An arginine on an early helix, with other arginines close beside it, marks this site on nitrilotriacetate monooxygenase component B, a bacterial protein. The site continues across neighbouring strands and loops, and the binder is an antibody Fv. All structures and binding effects here come from computation, with nothing measured.

Target sequence: MTLPMRAQPFDTRDYRRALGQFATGVCVVTTRDADGHPQGLTVNSFSSVSLDPPLVLWSLTTDSAILPAFQHAGHFAVNVLASDQMDVSNRFASPGERFQGLDWESGHADLPLLSGCLANFECKTVATHPGGDHLIFIGEVMRYDARPGEPLIYSGGRYAVAEPHPGFD

Starting design: VH: EVKLEESGGGLVQPGGSMKLSCVASGFTVSEYSMNWVRQSPEKGLDWVAEIYLLGTVTVTHYAESVKGRFTISRDDSKNSVYLQMNNLRPEDTGIYYCTPSSSSLPYWGQGTLVTVSA VL: DVVMTQTPLSLPVSLGDQASISCRSSQSVNEGIFGSDIHWFLQKPGQSPKLLIYKETNRASGVPERFSGSGSGTDFTLKISRVEAEDLGVYFCSQEFVNYTTFGGGTKLEIK

A model of the two together, with the target as the first chain:
């Protein structure tokens, strides 16, 4: 016999606060829609999955207006943001012309790759899975590039920057 | 029966200080995220501050317009929430409400009027 | 911080009409990093605001079925299927994030 859960569901805001104790990087995931227009949004759900094959994942709410673009494209890029790209993060979380005036180029499978990022992963979608109110995308990394720099961090509902731990170099 | 009673408002000159109180009954304030929200005819509803527990640690957040001037606090033995307001400005004028962030406890107090005027 | 833009500012209706009130957020509030909750309140003259709809679509206890909420991303709507006299007042939307809350400017529902 398992103990029952408490009678009422989680307070969603309290639960999000608990989740926010796990600091993450910040990414913009990009693709092209059916008309060939670049699409993208800010996420912090990026994670590695496997080295062989080289798999990553991220998730997107099922009521997102750009979900069909990611489902139909079969490809996506993960653009890992640097500490000086908070404006890029806010841009891809806001309505309006996300790519206008932004420095980017097309990569493998014509994927938009944002400039100035710490890393770009060009992925083929190999699976999607339901994850409650999100859809989980699993991608095989076909190509990647990375460079040194400071990451943009998200913790407790706020942007942050990294600092070396005082006990190590 | 849930009740929230705000008090401590009144007339104060710019640059002055004031402390608001909110006494709750019918629920335990430390179990909820407690908020101060103010209302004026010019600016409508304007969230001010909140206080809650993350585990056993007290966490507070403030609207940018009041950060550094206002302090929210809680006294669990009196089941009360407070708002210490320093360096008050005319734009801080309004009715201040105390309210939990909960759909199961959607009560707002009656409010207490704060007037900041020369 | 996310700004909530509410339209119209004033909504004159006849009793029995359908009413529709819109809120638009400056950022997507239910996708991306954590998401926010969208709530709707009614404030009658001389009273404190009262919760009508929480988390976009859920009616608060005691709220009639003629009230419904919908929307996602940046666009949110409160609908009243048949306006009654007790529905008159000022309606507010809010977005509640993990460390702050913002409110729309309000919509006054009034008899034309």
């Amino acid at each position: 016999m398992t103990l029952p859960m408490r009678a009422q569901p989680f307070d969603t805001r309290d639960y999000r606060r608990a989740l926010g104790q796990f600091a993450t990087g910040v990414c913009v995931v990009t693709t092209r829609d059916a008309d060939g227009h670049p699409q993208g949004l800010t996420v912090n759900s990026f994670s590695s999955v496997s080295l062989d094959p080289p798999l990553v994942l991220w998730s997107l709410t099922t009521d997102s207006a750009i979900l069909p673009a990611f489902q139909h494209a079969g490809h996506f890029a993960v653009n890992v943001l640097a500490s000086d790209q908070m404006d890029v993060s806010n841009r891809f979380a806001s309505p309006g012309e996300r790519f206008q005036g932004l420095d980017w180029e097309s990569g493998h499978a014509d994927l938009p790759l944002l400039s100035g990022c710490l890393a770009n992963f060009e992925c083929k979608t190999v699976a999607t899975h339901p994850g409650g109110d999100h859809l989980i995308f699993i991608g095989e990394v076909m190509r990647y590039d990375a460079r040194p720099g400071e990451p943009l961090i998200y913790s407790g509902g706020r942007y942050a920057v990294a600092e070396p731990h005082p006990g190590f170099d | 029966e849930v009740k929230l009673e705000e008090s401590g408002g009144g007339l104060v000159q710019p640059g002055g200080s004031m402390k608001l109180s909110c006494v709750a009954s019918g629920f335990t304030v430390s179990e909820y995220s407690m908020n101060w929200v103010r209302q004026s005819p010019e600016k409508g509803l304007d969230w001010v501050a909140e206080i809650y527990l993350l585990g056993t640690v007290t966490v507070t957040h403030y609207a940018e317009s009041v950060k550094g001037r206002f302090t929210i606090s809680r006294d669990d033995s009196k089941n009360s929430v407070y708002l210490q307001m320093n360096n008050l400005r005319p734009e801080d004028t309004g009715i201040y409400y105390c309210t939990p962030s909960s759909s199961s406890l959607p009560y707002w107090g009656q409010g207490t009027l704060v007037t900041v005027s020369a | 911080d996310v700004v909530m833009t509410q339209t119209p500012l004033s909504l004159p209706v006849s009793l029995g009409d359908q009413a529709s009130i819109s809120c638009r957020s400056s950022q997507s509030v239910n996708e991306g990093i954590f998401g926010s909750d969208i709530h709707w309140f009614l404030q009658k003259p001389g009273q404190s605001p009262k919760l009508l709809i929480y988390k976009e679509t859920n009616r608060a206890s005691g709220v009639p079925e003629r009230f419904s909420g919908s929307g996602s991303g940046t666009d949110f709507t409160l609908k009243i299927s048949r306006v009654e006299a007790e529905d008159l007042g000022v309606y507010f939307c809010s977005q509640e994030f993990v460390n702050y809350t913002t409110f729309g400017g309000g919509t006054k529902l009034e008899i034309k």

Numbering is sequential along each chain. Residues labelled heavy or light belong to the antibody, as do all changes. The arginine in question is target Arg17, which shares its helix with Arg13 and Arg16. Each trial is compared with the baseline, the best design so far.

Trial 1 combines heavy S104A, light D37G and light V98I. Heavy Ser104 has no steady contact, light Asp37 forms a salt bridge with target Arg16, and light Val98 packs against target Arg16 and Arg17, with a backbone hydrogen bond to the latter. Predicted target engagement falls far below the baseline. The variant has no reliable pose. Losing the carboxylate beside Arg16 is a plausible cause, though the changes cannot be separated.

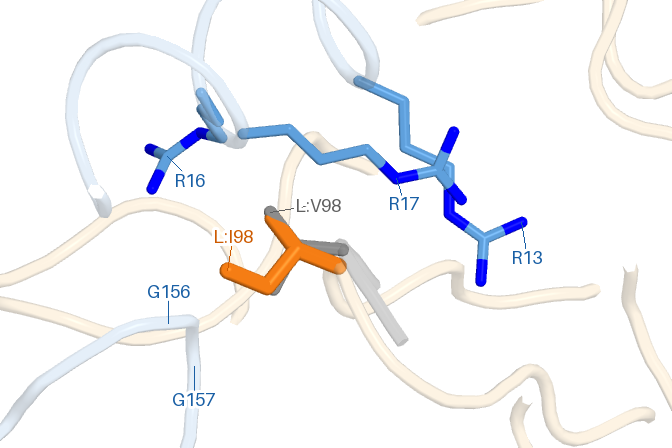
Light V98I near target Arg13, Arg16 and Arg17, with the old side chain gray, the new one orange and target residues blue. Only one of the repeated predictions is pictured each time, with dashes for its possible hydrogen bonds; only those that persist from model to model count as bonds in the text.

Trial 2 makes heavy Y52V, heavy S104D and light D37M. Heavy Tyr52 lies against target Arg17, heavy Ser104 has no regular partner, and light Asp37 pairs with target Arg16. The predicted binding outlook is strongly negative. No clear placement emerges. Valine lacks a ring to lay against arginine and methionine cannot balance its charge, so either could contribute.

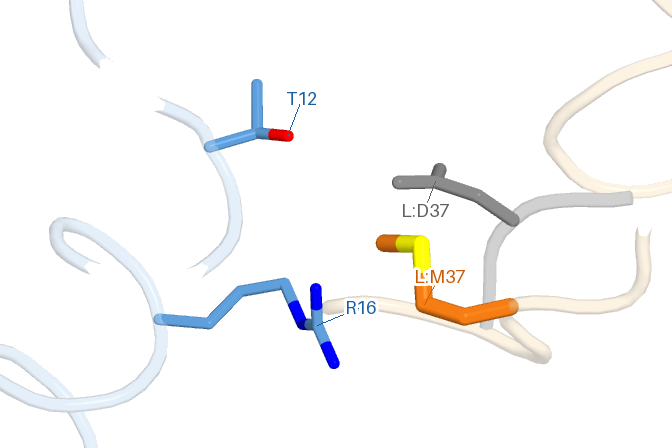
Light D37M beside target Thr12 and Arg16.

Trial 3 brings heavy E50R, light S28Y and light Y100H. Heavy Glu50 forms salt bridges with target Arg13 and Arg17, light Ser28 hydrogen-bonds backbone to backbone with target Ala93, and light Tyr100 grazes target Arg13. Relative to the baseline, the modelled association is much weaker. Its geometry is uncertain. Reversing the charge at heavy 50 probably turns attraction into repulsion, although the other changes may add to the loss.

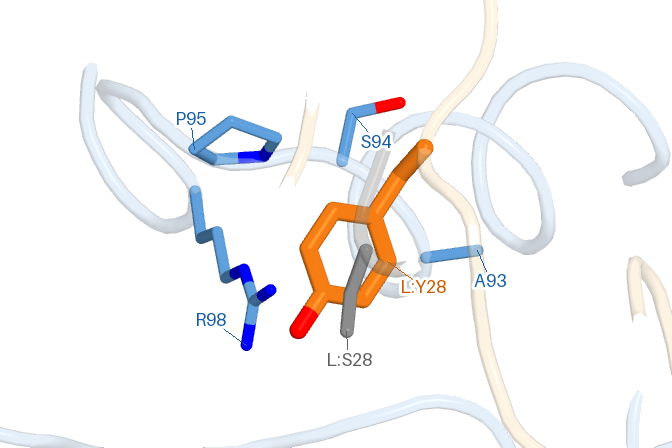
Light S28Y by target Ala93, Ser94 and Pro95.

Trial 4 tests heavy E50H, heavy S104H and light V98Q. Heavy Glu50 pairs with target Arg13 and Arg17, heavy Ser104 makes no lasting contact, and light Val98 rests on target Arg16 and Arg17. Following these changes, the complex is predicted to be far less stable. New contacts cannot be assigned. Histidine supplies no negative charge, and glutamine puts a polar group where valine offers compact packing; both are possible causes.

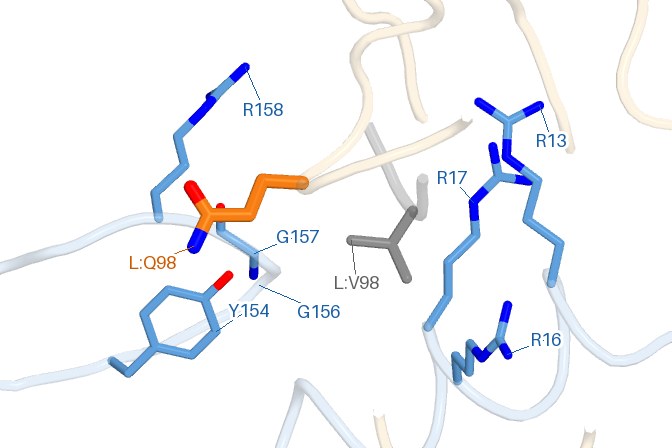
Light V98Q overlaid on the baseline pose, near target Arg13, Arg16 and Arg17.

Trial 5 introduces heavy N35Y, light I33V and light D37E. Heavy Asn35 only brushes target Arg13, light Ile33 packs against target Thr42, Asn44 and Tyr154, and light Asp37 bridges to target Arg16. This set underperforms the baseline by a wide computed margin. It settles into no dependable pose. Glutamate preserves the charge at light 37, so its extra length, the smaller valine or the bulky tyrosine may be at fault.

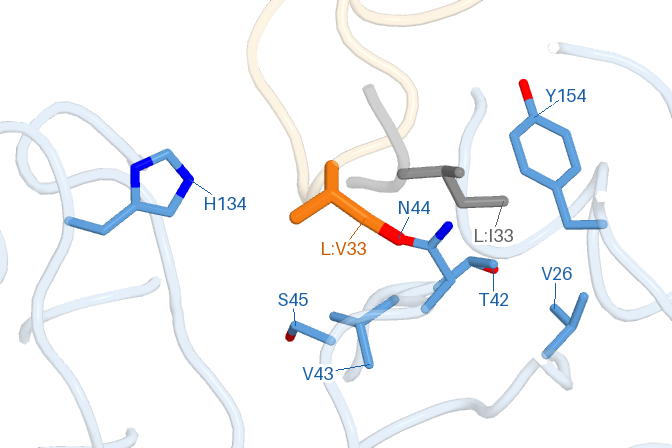
Light I33V among target Thr42, Asn44 and Tyr154.

Trial 6 changes the light chain at F34M, K55Q and V98Q. Light Phe34 sits against target Leu19, Gly20 and Tyr154, light Lys55 hydrogen-bonds to target Thr12, and light Val98 lies on target Arg16 and Arg17. This variant is expected to bind far more weakly than the baseline. Its position on the target is unresolved. An aromatic ring, a charged donor and a small hydrophobic group are replaced together, and any of them could matter.

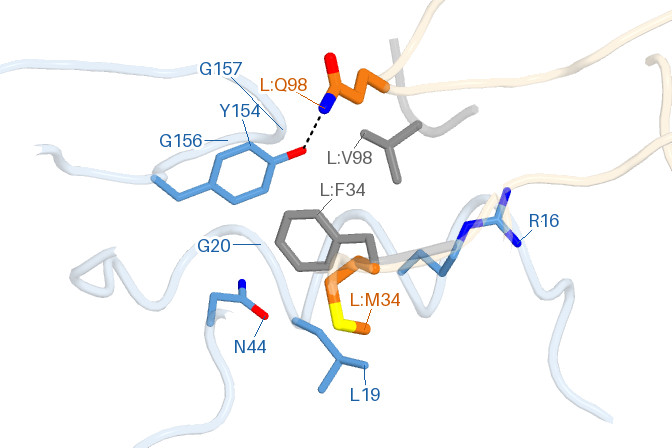
Light F34M and V98Q with target Arg16, Leu19, Gly20 and Tyr154.

Trial 7 is heavy E50T alone, replacing the glutamate that pairs with target Arg13 and Arg17. The effect on modelled engagement is a large reduction. No convincing pose remains. Threonine is short and neutral, and presumably leaves these arginines without a shared countercharge. This isolates the position and fits the losses in the variants carrying arginine or histidine there.

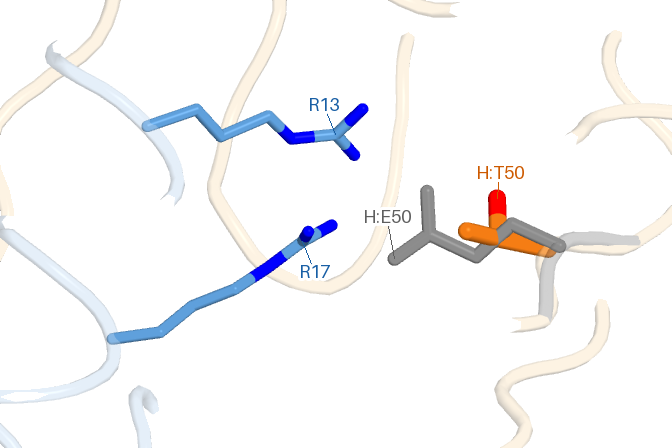
Heavy E50T overlaid on the baseline pose, with target Arg13 and Arg17.

Trial 8 combines heavy S33R, light V98R and light Y100W. Heavy Ser33 hydrogen-bonds to target Arg17, light Val98 packs on target Arg16 and Arg17, and light Tyr100 just reaches target Arg13. The computed outlook for binding is very unfavorable. The arrangement of the complex is unclear. Adding arginines and a larger ring opposite an arginine-rich helix plausibly brings both repulsion and crowding.

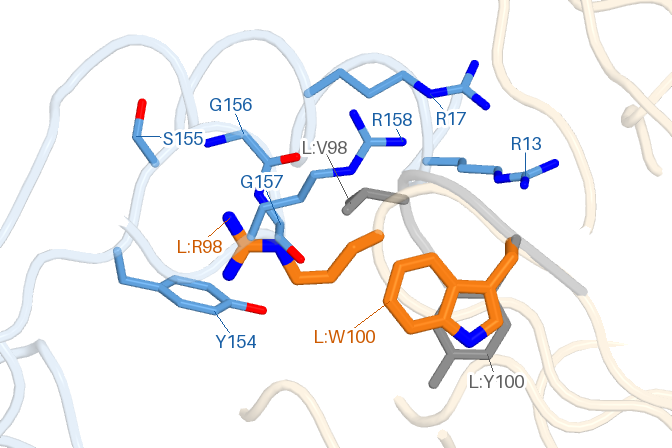
Light V98R and Y100W overlaid on the baseline pose, near target Arg13, Arg17 and Tyr154.

Trial 9 makes heavy L54M, where the leucine packs against target Arg17 and Gln21. Relative to the baseline, the predicted association is essentially unaltered. Methionine keeps the contact with Gln21 but not with Arg17, and light Phe97 stops packing on target Gly157. The position appears to tolerate another hydrophobic side chain of similar size. Leucine stays.

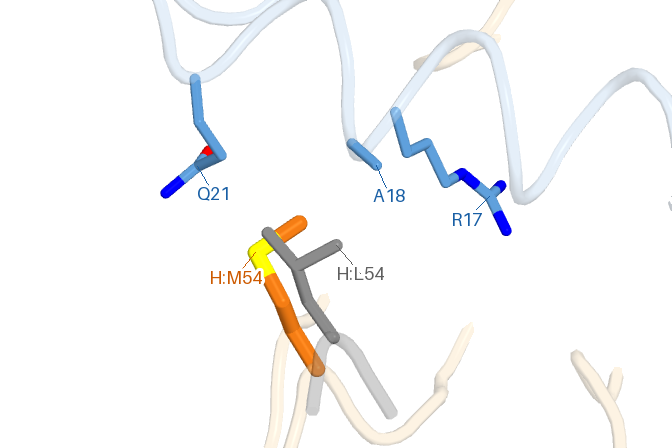
Heavy L54M beside target Arg17, Ala18 and Gln21.

Trial 10 makes light N99W, where the asparagine hydrogen-bonds to the backbone of target Gly156. Following the change, the modelled complex is about equally stable. Tryptophan bonds to the backbone of target Gly157 instead and packs on Gly157 and Arg158, while light Gln27 loses its packing on target Ala93. Gains and losses may simply cancel, and the change is not carried forward.

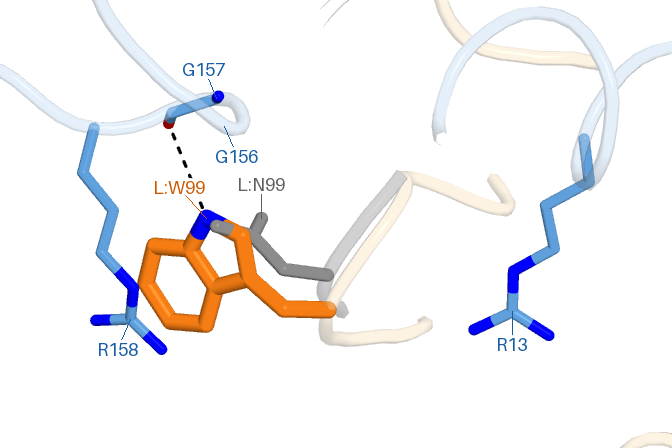
Light N99W against target Gly156, Gly157 and Arg158.

Trial 11 is heavy S101A, which removes a hydroxyl from a residue hydrogen-bonded to target Arg13. In predicted binding, it underperforms the baseline. The pose becomes uncertain. The hydroxyl may help seat Arg13 in this design, but without a trustworthy structure that explanation is tentative.

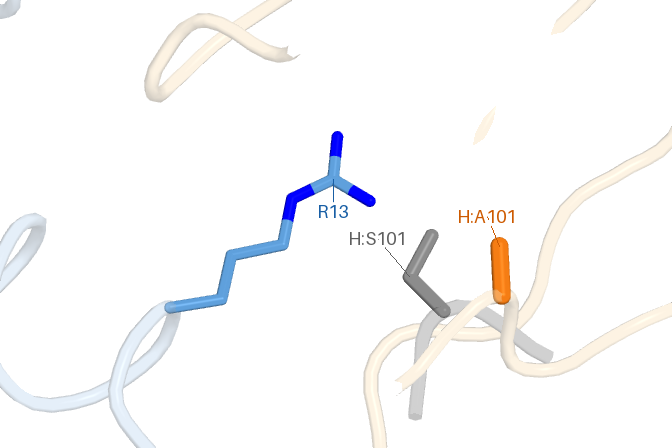
Heavy S101A next to target Arg13.

Trial 12 is light E31D. The glutamate packs against target Thr61 and Ser64 and hydrogen-bonds to Ser64. The variant is predicted to bind much more weakly than the baseline. It has no well-defined placement. Aspartate carries the same charge on a chain one methylene shorter, which suggests that reach matters here and that charge alone is insufficient.

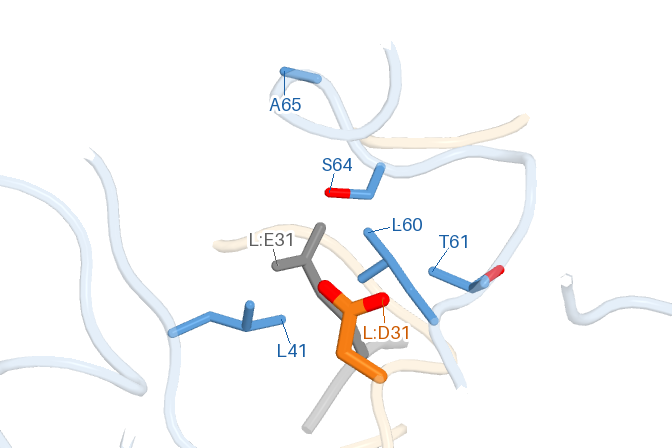
Light E31D near target Leu60, Thr61 and Ser64.

Trial 13 is light G35Q, at a glycine that makes only glancing contact with target Arg16. Predicted engagement improves over the baseline. Glutamine packs on Arg16, and the backbone of neighbouring light Ser36 now hydrogen-bonds to that arginine. Light Ile33 gains packing on target Val26 and a backbone-to-backbone hydrogen bond with target Thr42. The new side chain probably fills space beside Arg16 and may steady the first light-chain binding loop. Heavy Ser101 loses its hydrogen bond to target Arg13, so that bond is apparently not indispensable. This variant becomes the baseline.

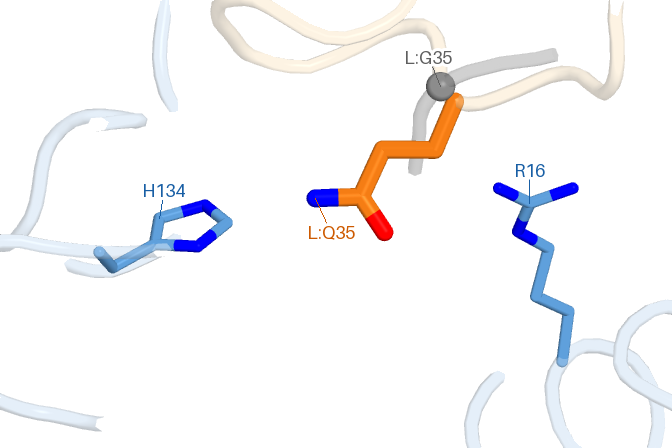
Light G35Q with target Arg16 and His134.

Trial 14 makes heavy Y52M. In the current baseline, the tyrosine both packs on target Arg17 and hydrogen-bonds to it. The modelled binding outlook is negative. Methionine retains the packing but loses the hydrogen bond. A flat ring with a polar tip seems to suit the guanidinium group better than a flexible nonpolar chain, consistent with the earlier variant carrying valine here.

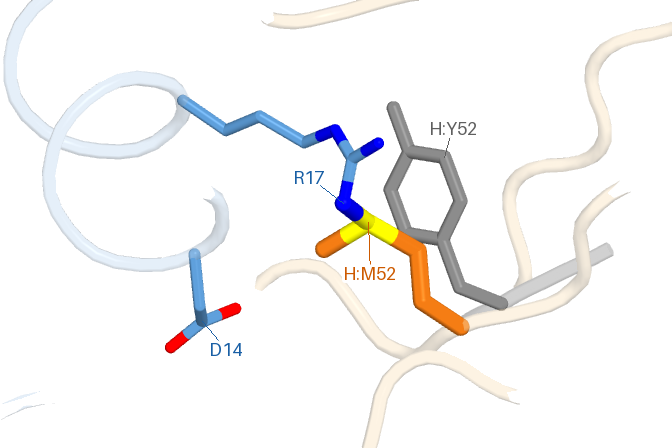
Heavy Y52M beside target Asp14 and Arg17.

Trial 15 combines heavy S101D, light S28I and light G32F. Heavy Ser101 now only skims target Arg13, light Ser28 shares a backbone hydrogen bond with target Ala93, and light Gly32 lightly touches target Leu41, Thr42 and Val43. Relative to the baseline, these changes weaken the computed association.

Heavy Asp101 lands near the like charge of target Asp11, and light Ile28 packs on Ala93 without the backbone bond. Light Phe32 packs on target Thr42, Val43, Asn44 and Tyr154, but its neighbours give up contacts: light Glu31 no longer packs on target Ser64, and light Ile33 loses its packing on target Val26 and its backbone bond to Thr42. The ring may displace the loop, though the repulsion or the lost Ala93 bond could also explain the decline.

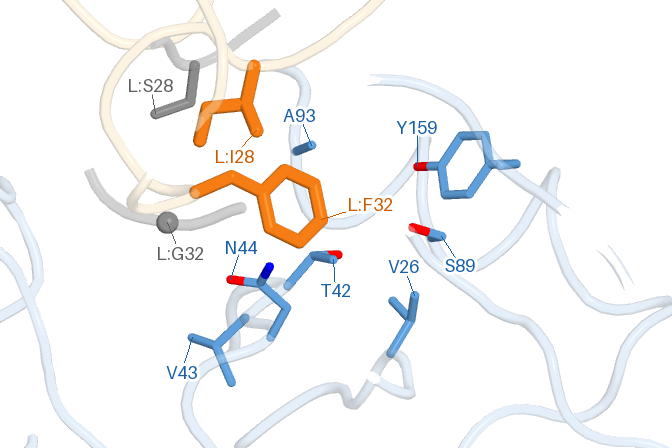
Light G32F and S28I with target Thr42, Val43, Asn44 and Ala93.

Trial 16 changes the heavy chain at S33R, Y52W and L53I. Heavy Ser33 and Tyr52 hydrogen-bond to target Arg17, the tyrosine also packs on it, and heavy Leu53 grazes target Asp14. Following these changes, the predicted complex is much less stable. No pose can be trusted. As in trial 8, arginine at heavy 33 may repel Arg17, and tryptophan could crowd the same spot; neither is tested alone.

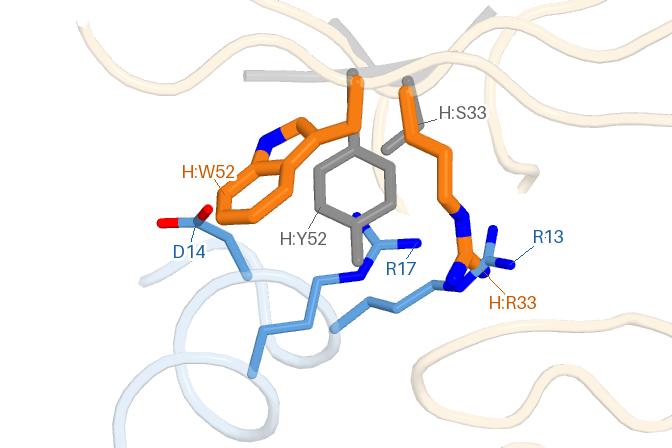
Heavy Y52W and S33R overlaid on the baseline pose, near target Arg13, Asp14 and Arg17.

Trial 17 brings heavy L54F, light G32A and light I33P. In this baseline, heavy Leu54 packs on target Gln21, and light Gly32 brushes target Leu41, Thr42 and Val43. Light Ile33 packs on target Val26, Thr42, Val43, Asn44 and Tyr154, with a backbone bond to Thr42. The set outperforms the baseline by a large predicted margin and replaces it.

Heavy Phe54 spreads across target Arg17, Ala18 and Gln21. Light Ala32 touches the target only faintly, and light Pro33 keeps just the packing on Asn44 and Tyr154. Light Glu31 leaves target Ser64 to pack on Val43 and hydrogen-bond to the backbone of target Thr61. Heavy Ser101 regains its bond to target Arg13, while light Ser36 loses its bond to target Arg16. The ring may cover the helix better than leucine or methionine, and alanine and proline may stiffen the loop in a favorable shape, but the credit cannot be divided.

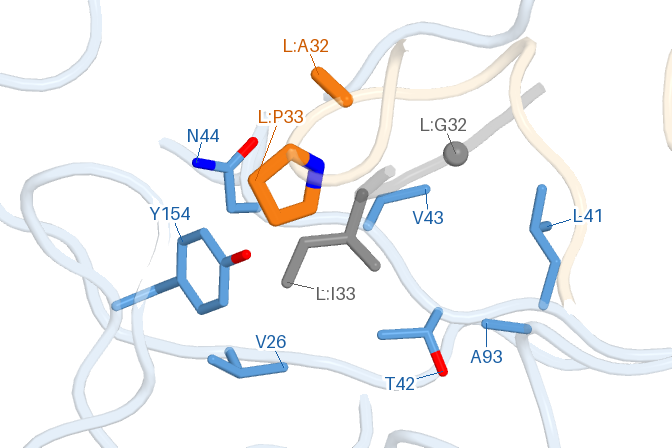
Light I33P and G32A near target Thr42, Val43, Asn44 and Tyr154.

The best design overall is this one, carrying heavy L54F and light G32A, I33P and G35Q. It is predicted to bind far better than the start, with a confidently modelled interface.

Final design: VH: EVKLEESGGGLVQPGGSMKLSCVASGFTVSEYSMNWVRQSPEKGLDWVAEIYLFGTVTVTHYAESVKGRFTISRDDSKNSVYLQMNNLRPEDTGIYYCTPSSSSLPYWGQGTLVTVSA VL: DVVMTQTPLSLPVSLGDQASISCRSSQSVNEAPFQSDIHWFLQKPGQSPKLLIYKETNRASGVPERFSGSGSGTDFTLKISRVEAEDLGVYFCSQEFVNYTTFGGGTKLEIK

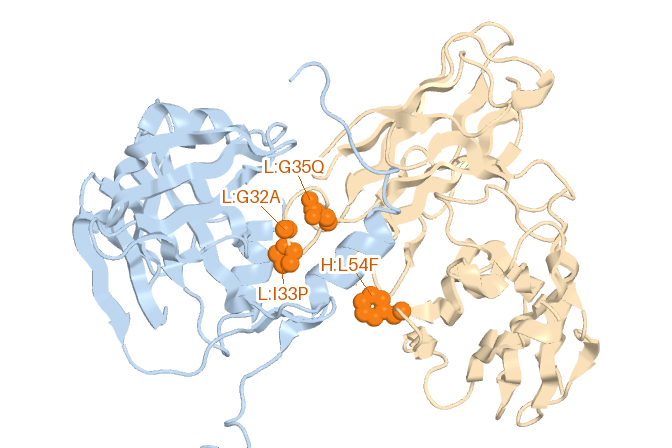
The whole final complex, with the target pale blue, the binder pale orange and side chains that differ from the start as orange spheres.

The predictions favor a binder that meets the target's arginine helix with acids and close packing. The clearest requirement is heavy Glu50, paired with target Arg13 and Arg17. Light Glu96 also pairs with Arg13 and light Asp37 with Arg16, though neither is tested alone. Around Arg17, the favored design has serine at heavy 33, tyrosine at heavy 52, phenylalanine at heavy 54 and valine at light 98. Serine at heavy 101 suits Arg13, and glutamine at light 35 suits Arg16.

Along the target's strands, the models prefer the full reach of glutamate at light 31. Alanine and proline at light 32 and 33 are favored as part of a set with heavy Phe54, while light Phe34 rests on target Tyr154 and light Ser28 keeps its backbone bond to target Ala93. The predictions argue against removing the charge at heavy 50, shortening light Glu31, or trading heavy Tyr52 for a nonpolar chain. Less certainly, since the evidence comes from combined changes, they discourage positive charge facing the helix, an acid near target Asp11 and a bulky ring at light 32.